A helical minibinder against the sheet face of Cas2

A lone glutamate, the only acidic residue in the site, sat beside a stretch of β-sheet rich in isoleucine, valine and leucine, bordered by loops carrying serines and prolines. This surface belonged to the type I-E CRISPR-associated endoribonuclease Cas2 from Pseudomonadota, the target of an 80-residue minibinder. All structures and outcomes here were computed by prediction, and none was measured in an assay.

Target sequence: MSMTIVITRDVEDRYRGFLLSCMPELSPGVYASSNLSRGIRDRLWEVVSDWHSQLRRGSVSMIYEDKNQPSGLMVESVGAPAREIVDFDGFYVSLKRN

Starting binder sequence: QNSSAVREELLPELIAQRAKWAPLFELLEEVVDEAEDDDDDDDEERELIRGLKQLIKRIRNYLKWLDEKIEKAEEEIEED

Backbone model:
């Protein structure tokens, strides 16, 4: 099975409506599918990245299996990672409190 | 020779890869932990959780590999 994970943070409601039409939501803002075709996955990313280029709010990351990567996984992202994603055991908070 | 110089150039990339994947690993583990506490999940969700666990295992193995390579590269730089 080929897993695709989409992680959204601080994005407009249209993202949720669209992603739910393609894949279940496992947790607030986290969507997954084990049967998303490569063509549909690529088209999904085109829609989401285009929306982000226009709306410029929040972040979206997509993780999927890719045999050409050293990890066997690929991640594509638009927007700044949410502070929660990069808040790694207080490290990120310290940098922010300059 | 050239292998020392190559490893010094590779160390920042290894660290960047670790910084990219470690937060994703932690987030996805939390998603699985929360989903497993809810025993009323249907069969489709349970299969998705199983697939997610396999993906998390791949990320964990990659992070472990990265840690080993980073440690080795740092040791070789100090010895040179």
């Amino acid at each position: 099975m080929s897993m695709t994970i989409v992680i959204t943070r601080d994005v407009e409601d249209r993202y949720r409506g669209f992603l739910l039409s393609c894949m279940p939501e496992l947790s607030p803002g986290v969507y997954a599918s084990s049967n998303l075709s490569r063509g549909i996955r690529d088209r999904l990313w085109e829609v989401v990245s285009d929306w982000h280029s226009q709306l410029r709010r929040g972040s979206v990351s997509m993780i999927y299996e890719d045999k050409n990567q050293p990890s066997g996984l690929m991640v594509e992202s638009v927007g700044a990672p949410a502070r929660e994603i990069v808040d790694f055991d207080g490290f990120y908070v310290s940098l922010k409190r300059n | 020779q050239n292998s020392s110089a190559v490893r010094e150039e590779l160390l920042p990339e290894l660290i960047a890869q670790r910084a990219k994947w470690a937060p994703l690993f932690e987030l996805l583990e939390e998603v699985v932990d929360e989903a497993e506490d809810d025993d009323d999940d249907d069969d489709e969700e349970r299969e998705l959780i199983r697939g997610l666990k396999q993906l998390i295992k791949r990320i964990r193995n990659y992070l472990k590999w990265l840690d080993e390579k980073i440690e080795k590269a740092e040791e070789e730089i100090e010895e040179d």

The binder laid two helices across the site. From the first, Trp21 rested on the target's Ile63, Leu73, Met74 and Val75. From the second, Leu48, Leu52 and Leu55 covered more of the greasy surface, and Arg58 paired with that glutamate, the target's Glu65. Each design was compared with the current lead, initially this starting sequence.

The first design was P23A/R58V. Binder Pro23 had only grazed target Val86, while Arg58 had made the salt bridge. After these mutations, the binder showed a loss in predicted affinity. Val58 lay against target Leu73, the pose moved, and Trp21 lost part of its footing. Valine cannot pair with a carboxylate, which may account for the drop, although Pro23 changed too.

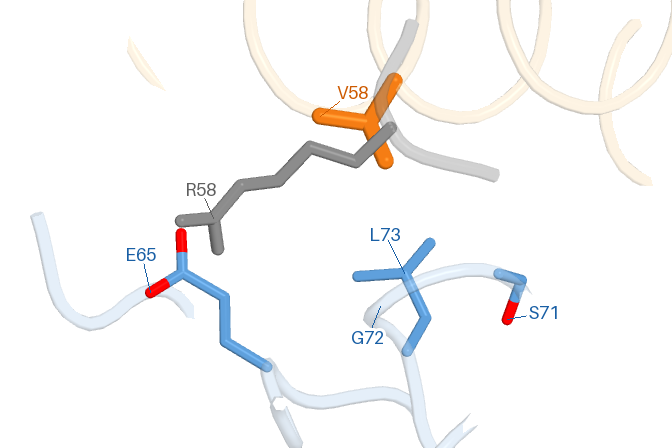
R58V near target Glu65 and Leu73, with the old side chain gray, the new one orange and target residues blue. The close-ups each come from a single predicted structure, whose polar contacts are dashed; a bond that most other predictions lack is treated as absent in the text.

In N2P/L48G, binder Asn2 had had no lasting contact, whereas Leu48 had nestled among target Met3, Pro24, Ser33 and Ser34. The pair was likely a large setback. Pro2 stayed clear of the target, Gly48 merely brushed Met3 and Leu26, and the binder repositioned. Glycine probably both emptied this niche and loosened the helix.

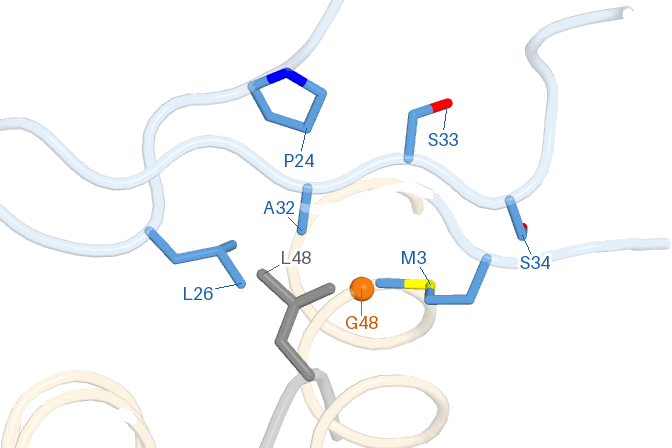
L48G among target Met3, Pro24, Ser33 and Ser34.

W21F/P23D replaced the broadly seated tryptophan and the proline near target Val86. In the modelled complex, this was an affinity-reducing change. Phe21 reached only target Ser71 and Val75, and Asp23 came close to target Glu84. Either the smaller ring or repulsion between the acids could have been responsible.

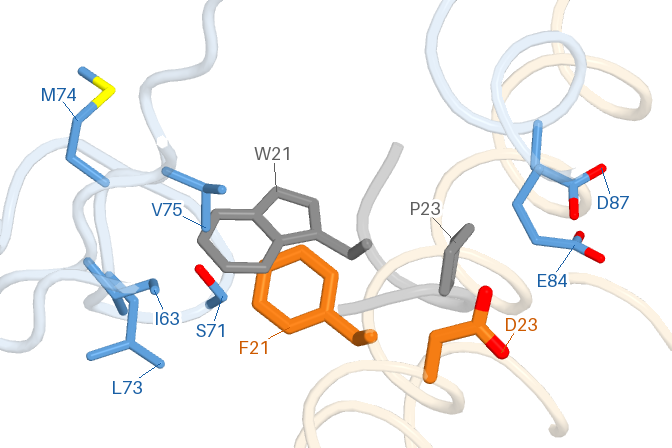
W21F/P23D with target Ile63, Leu73, Val75 and Glu84.

V31A/L55V trimmed binder Val31, which had touched target Ser27 and Val30, and Leu55, which had touched Ile63 and Leu73. The change seemed to help predicted binding, and this design became the current lead. Ala31 kept Val30, while Val55 met Met3, Ile5 and Leu73. Binder Leu28 took over target Ile7 from Leu27, and binder Glu34 hydrogen-bonded to Ser27. Smaller side chains perhaps let the helices settle more snugly, but neither mutation was tested alone.

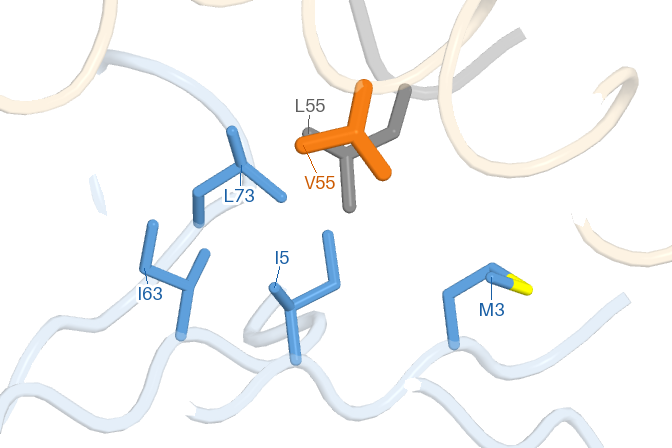
L55V beside target Met3, Ile5, Ile63 and Leu73.

L28D/E34L/I49Q altered Leu28 on target Ile7, Glu34 at Ser27, and Ile49, now only skimming Leu26. I'd call it a heavy loser for predicted binding. Leu34 and Gln49 leaned on Ser27 and Leu26 respectively, but Asp28 found no stable partner and the pose changed. A carboxylate facing a hydrophobic sheet was the likeliest problem, with the lost hydrogen bond another candidate.

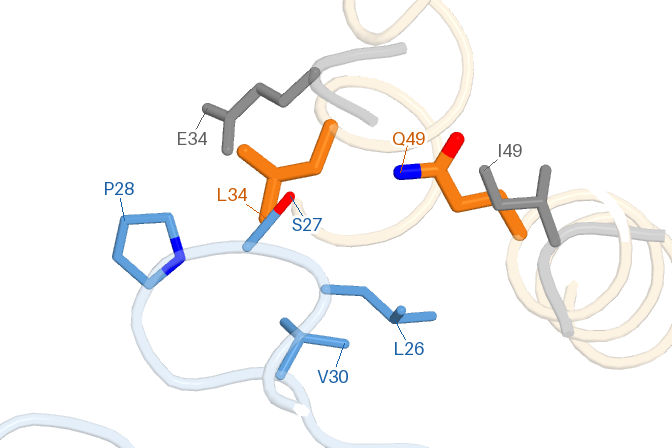
E34L/I49Q near target Leu26, Ser27 and Val30.

W21Y/E45Q/G51H changed Trp21 on its hydrophobic patch, Glu45 against target Leu26, and Gly51, just within reach of Met3. With these made, recognition of the target was expected to deteriorate. Tyr21 hydrogen-bonded to target Ser71 and the Leu73 backbone but left Ile63 and Met74. Gln45 retained Leu26, and His51 pressed on Met3 as binder Leu48 lost Ser34. The new hydrogen bonds apparently did not offset the disturbed packing.

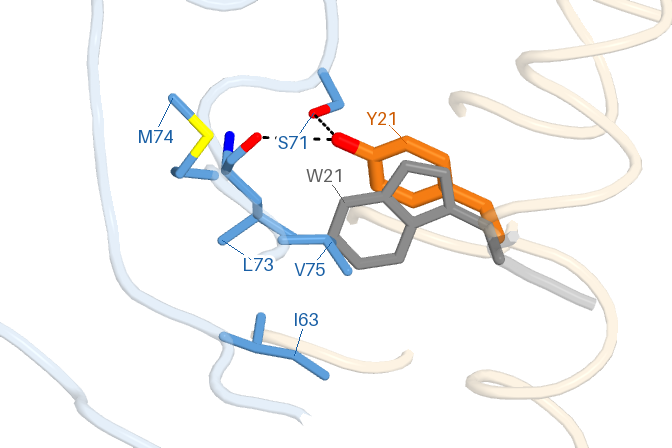
W21Y with target Ile63, Ser71, Leu73 and Val75.

I15K/W21H paired the same tryptophan with binder Ile15, which had lain away from the target. Afterwards, predicted affinity was about level with the current lead. Lys15 stayed uninvolved and His21 held only target Val75. Binder Lys20 gained a hydrogen bond to the Val75 backbone and Leu24 reached target Ser61, so neighbours may have compensated for the smaller ring.

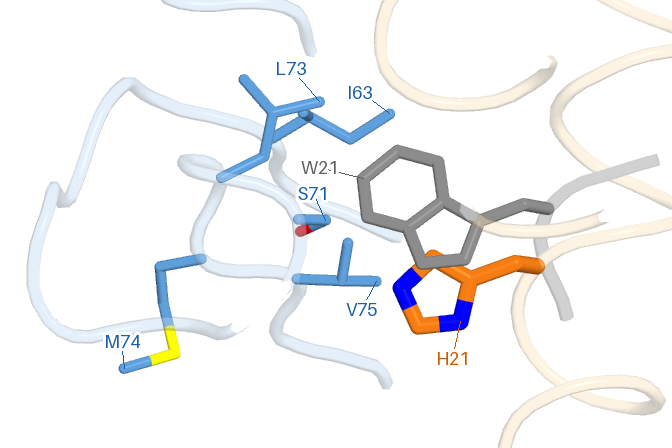
W21H with target Ile63, Leu73, Met74 and Val75.

I15F/Y62Q revisited Ile15 and replaced binder Tyr62, which had covered target Pro70 and Ser71. It was likely a wash. Phe15 made no lasting contact, and Gln62 kept only Ser71 in a shifted pose. Ring packing on the proline therefore seemed dispensable.

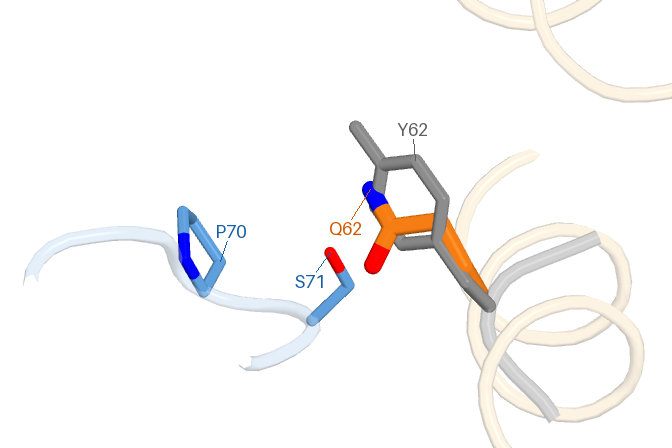
Y62Q beside target Pro70 and Ser71.

A22I/A35H/Y62R changed that tyrosine again, together with noncontacting Ala22 and with Ala35, which had sat on target Leu26. The computed complex marked this variant as affinity-reducing. Ile22 remained free, Arg62 preserved both loop contacts, and His35 hydrogen-bonded to the Leu26 backbone. Binder Ala31 lost target Val30, so the histidine may have nudged the helix, though the contacts gave no clear explanation.

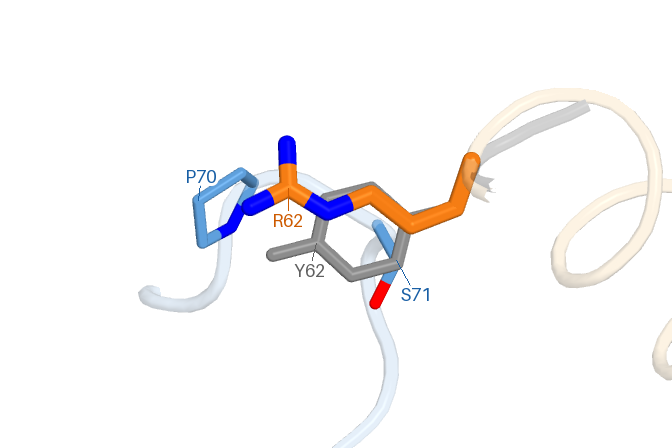
Y62R beside target Pro70 and Ser71.

L28W/E34M exchanged the leucine on target Ile7 and the glutamate bonded to Ser27. The change seemed to hurt predicted binding badly. Trp28 spread over target Ile5, Ile7 and Ile63, while Met34 hardly reached Ser27. The binder moved, and its Trp21, Leu24 and Val55 all gave up some packing, suggesting that the indole was too bulky here.

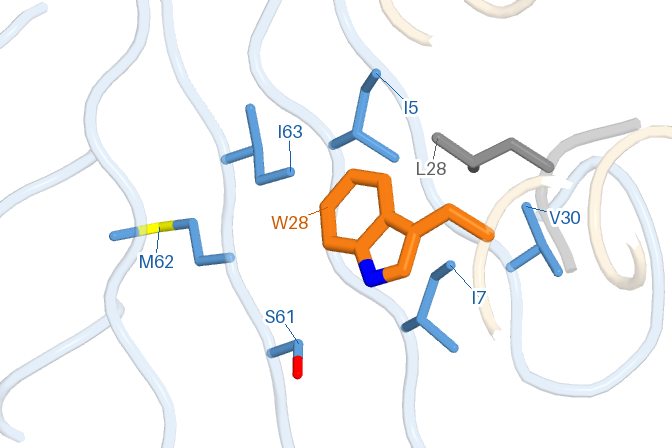
L28W over target Ile5, Ile7 and Ile63.

L28I/A31F mutated Leu28 again, along with Ala31 on target Val30. I'd call this a severe loss in modelled binding. Ile28 contacted target Ile5 instead of Ile7, Phe31 lay on Leu26, and the displaced binder lost its hydrogen bond to Ser27. A phenyl ring may not have fitted where alanine had, and the branched isoleucine may have compounded that.

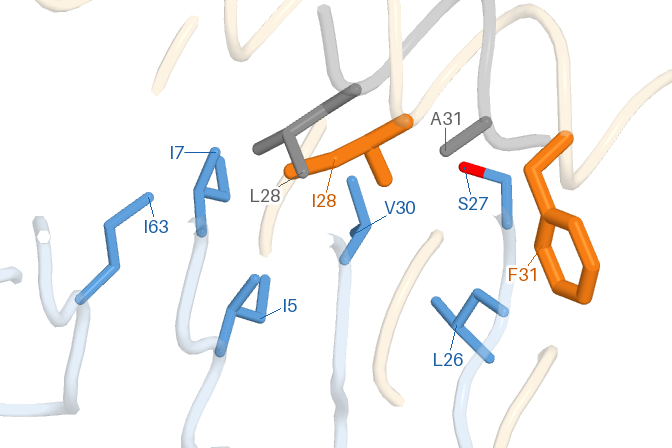
L28I/A31F with target Ile5, Ile7, Leu26 and Val30.

E45V/L52T/R58K changed Glu45 on target Leu26, Leu52 on Ile5, and Arg58, which in the current lead rested on Leu73 without its original salt bridge. With these substitutions, recognition was predicted to improve, and the design became the current lead. Val45 left the interface, Thr52 touched both Ile5 and Leu26, and Lys58 paired with Glu65 while still lying on Leu73. Binder Leu28 also gained Ile5. The restored ion pair was an attractive explanation, but the three mutations could not be separated.

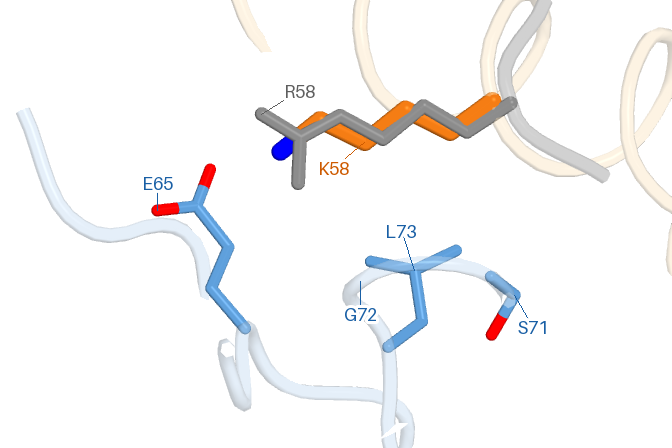
R58K with target Glu65 and Leu73.

L28R/A31G/R50Q replaced Leu28, now on target Ile5 and Ile7, Ala31 on Val30, and the noncontacting Arg50. After this, predicted affinity fell far below the current lead. Neither Arg28 nor Gln50 held a contact, and Gly31 only grazed target Ser27. Losing the hydrophobic packing of both leucine and alanine probably left this part of the helix poorly anchored.

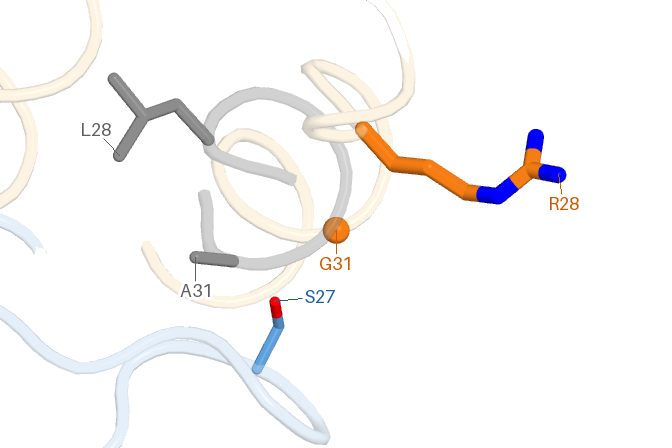
L28R/A31G near target Ser27, with the old binder laid onto the new pose.

W21Y/G51H/V55W altered Trp21 on its usual patch, Gly51 near target Met3, and Val55 on Met3, Ile5 and Leu73. It was likely a setback. Tyr21 and His51 repeated their earlier contacts, and Trp55 extended to target Ile63, Tyr64 and Glu65. The pose shifted, with binder Thr52 leaving Leu26 and Lys58 leaving Leu73. Crowding was plausible, and the W21Y/G51H pair had now appeared in both this decline and an earlier one.

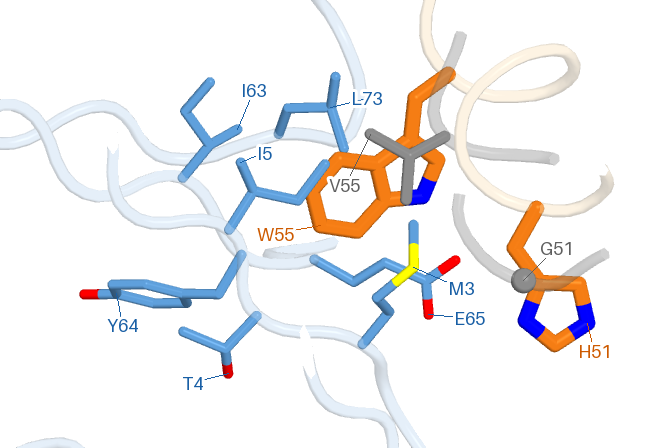
V55W/G51H with target Met3, Ile5, Glu65 and Leu73.

W21F/K64E combined the tryptophan with binder Lys64, which had had no target partner. In the model, the variant was affinity-neutral. Glu64 remained free, and Phe21 again touched target Ser71 and Val75 as the pose adjusted. This cast suspicion on Asp23 in the earlier W21F design, although the lead had changed since then.

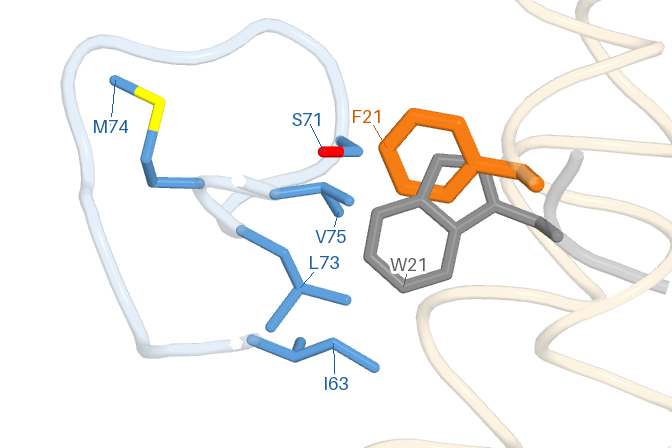
W21F with target Ser71, Leu73 and Val75.

P23I/V55W replaced Pro23, by now out of contact, and Val55 on target Met3, Ile5 and Leu73. The change seemed to do little to predicted binding. Ile23 reached target Pro81, Arg83 and Ile85, and Trp55 packed widely and hydrogen-bonded to Glu65. Meanwhile binder Trp21 lost Ile63 and Met74, and Leu48 lost Ser34, so gains and losses may have cancelled.

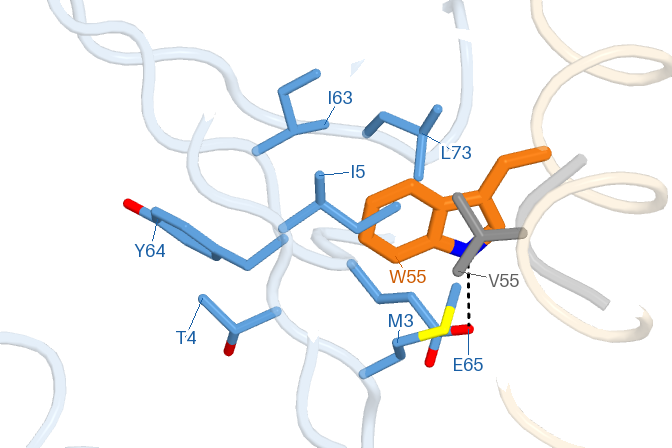
V55W with target Met3, Ile5, Ile63, Glu65 and Leu73.

L28P/E34D/K58L changed Leu28 on target Ile5 and Ile7, Glu34 against Ser27, and Lys58 at Glu65 and Leu73. I'd call it a major loser for predicted binding. The model could not place the binder reliably, so there were no new contacts to interpret. Proline would be expected to disrupt the helix, and leucine could not preserve the salt bridge.

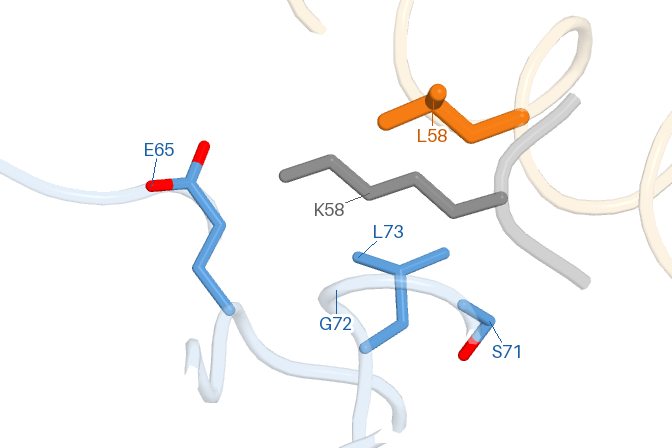
K58L near target Glu65 and Leu73.

The best design overall carried V31A/L55V and E45V/L52T/R58K. Its predicted binding was far better than that of the start, and its interface was modelled with confidence.

Final binder sequence: QNSSAVREELLPELIAQRAKWAPLFELLEEAVDEAEDDDDDDDEVRELIRGTKQVIKKIRNYLKWLDEKIEKAEEEIEED

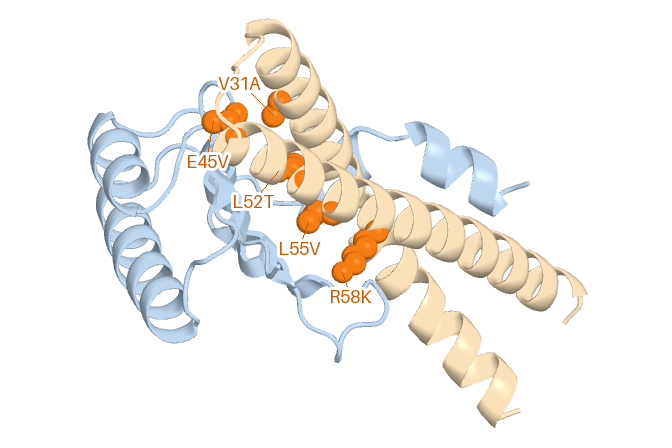
The final complex, with the target pale blue, the binder pale orange and side chains that differ from the start shown as orange spheres.

Taken together, the predictions favored a close hydrophobic fit with a charge pair at its edge. They favored leucine at binder position 28, over target Ile5 and Ile7: every design that replaced it fared far worse, though always with other mutations present. They also favored Leu48 against the target's Pro24 and Ser33, compact Ala31, Thr52 and Val55 in the core, and lysine at 58 facing Glu65. Binder Trp21 covered the patch from target Ile63 to Val75, but phenylalanine or histidine could be tolerated there, as could glutamine for Tyr62.

The predictions argued against charge, proline or extra bulk at binder position 28, glycine at 48, and either glycine or a large ring at 31. Designs with an aliphatic residue at 58, an acid at 23, or Tyr21 together with His51 also fell behind. Larger side chains often added contacts, but in these models they brought no gain, probably because they displaced packing that was already in place.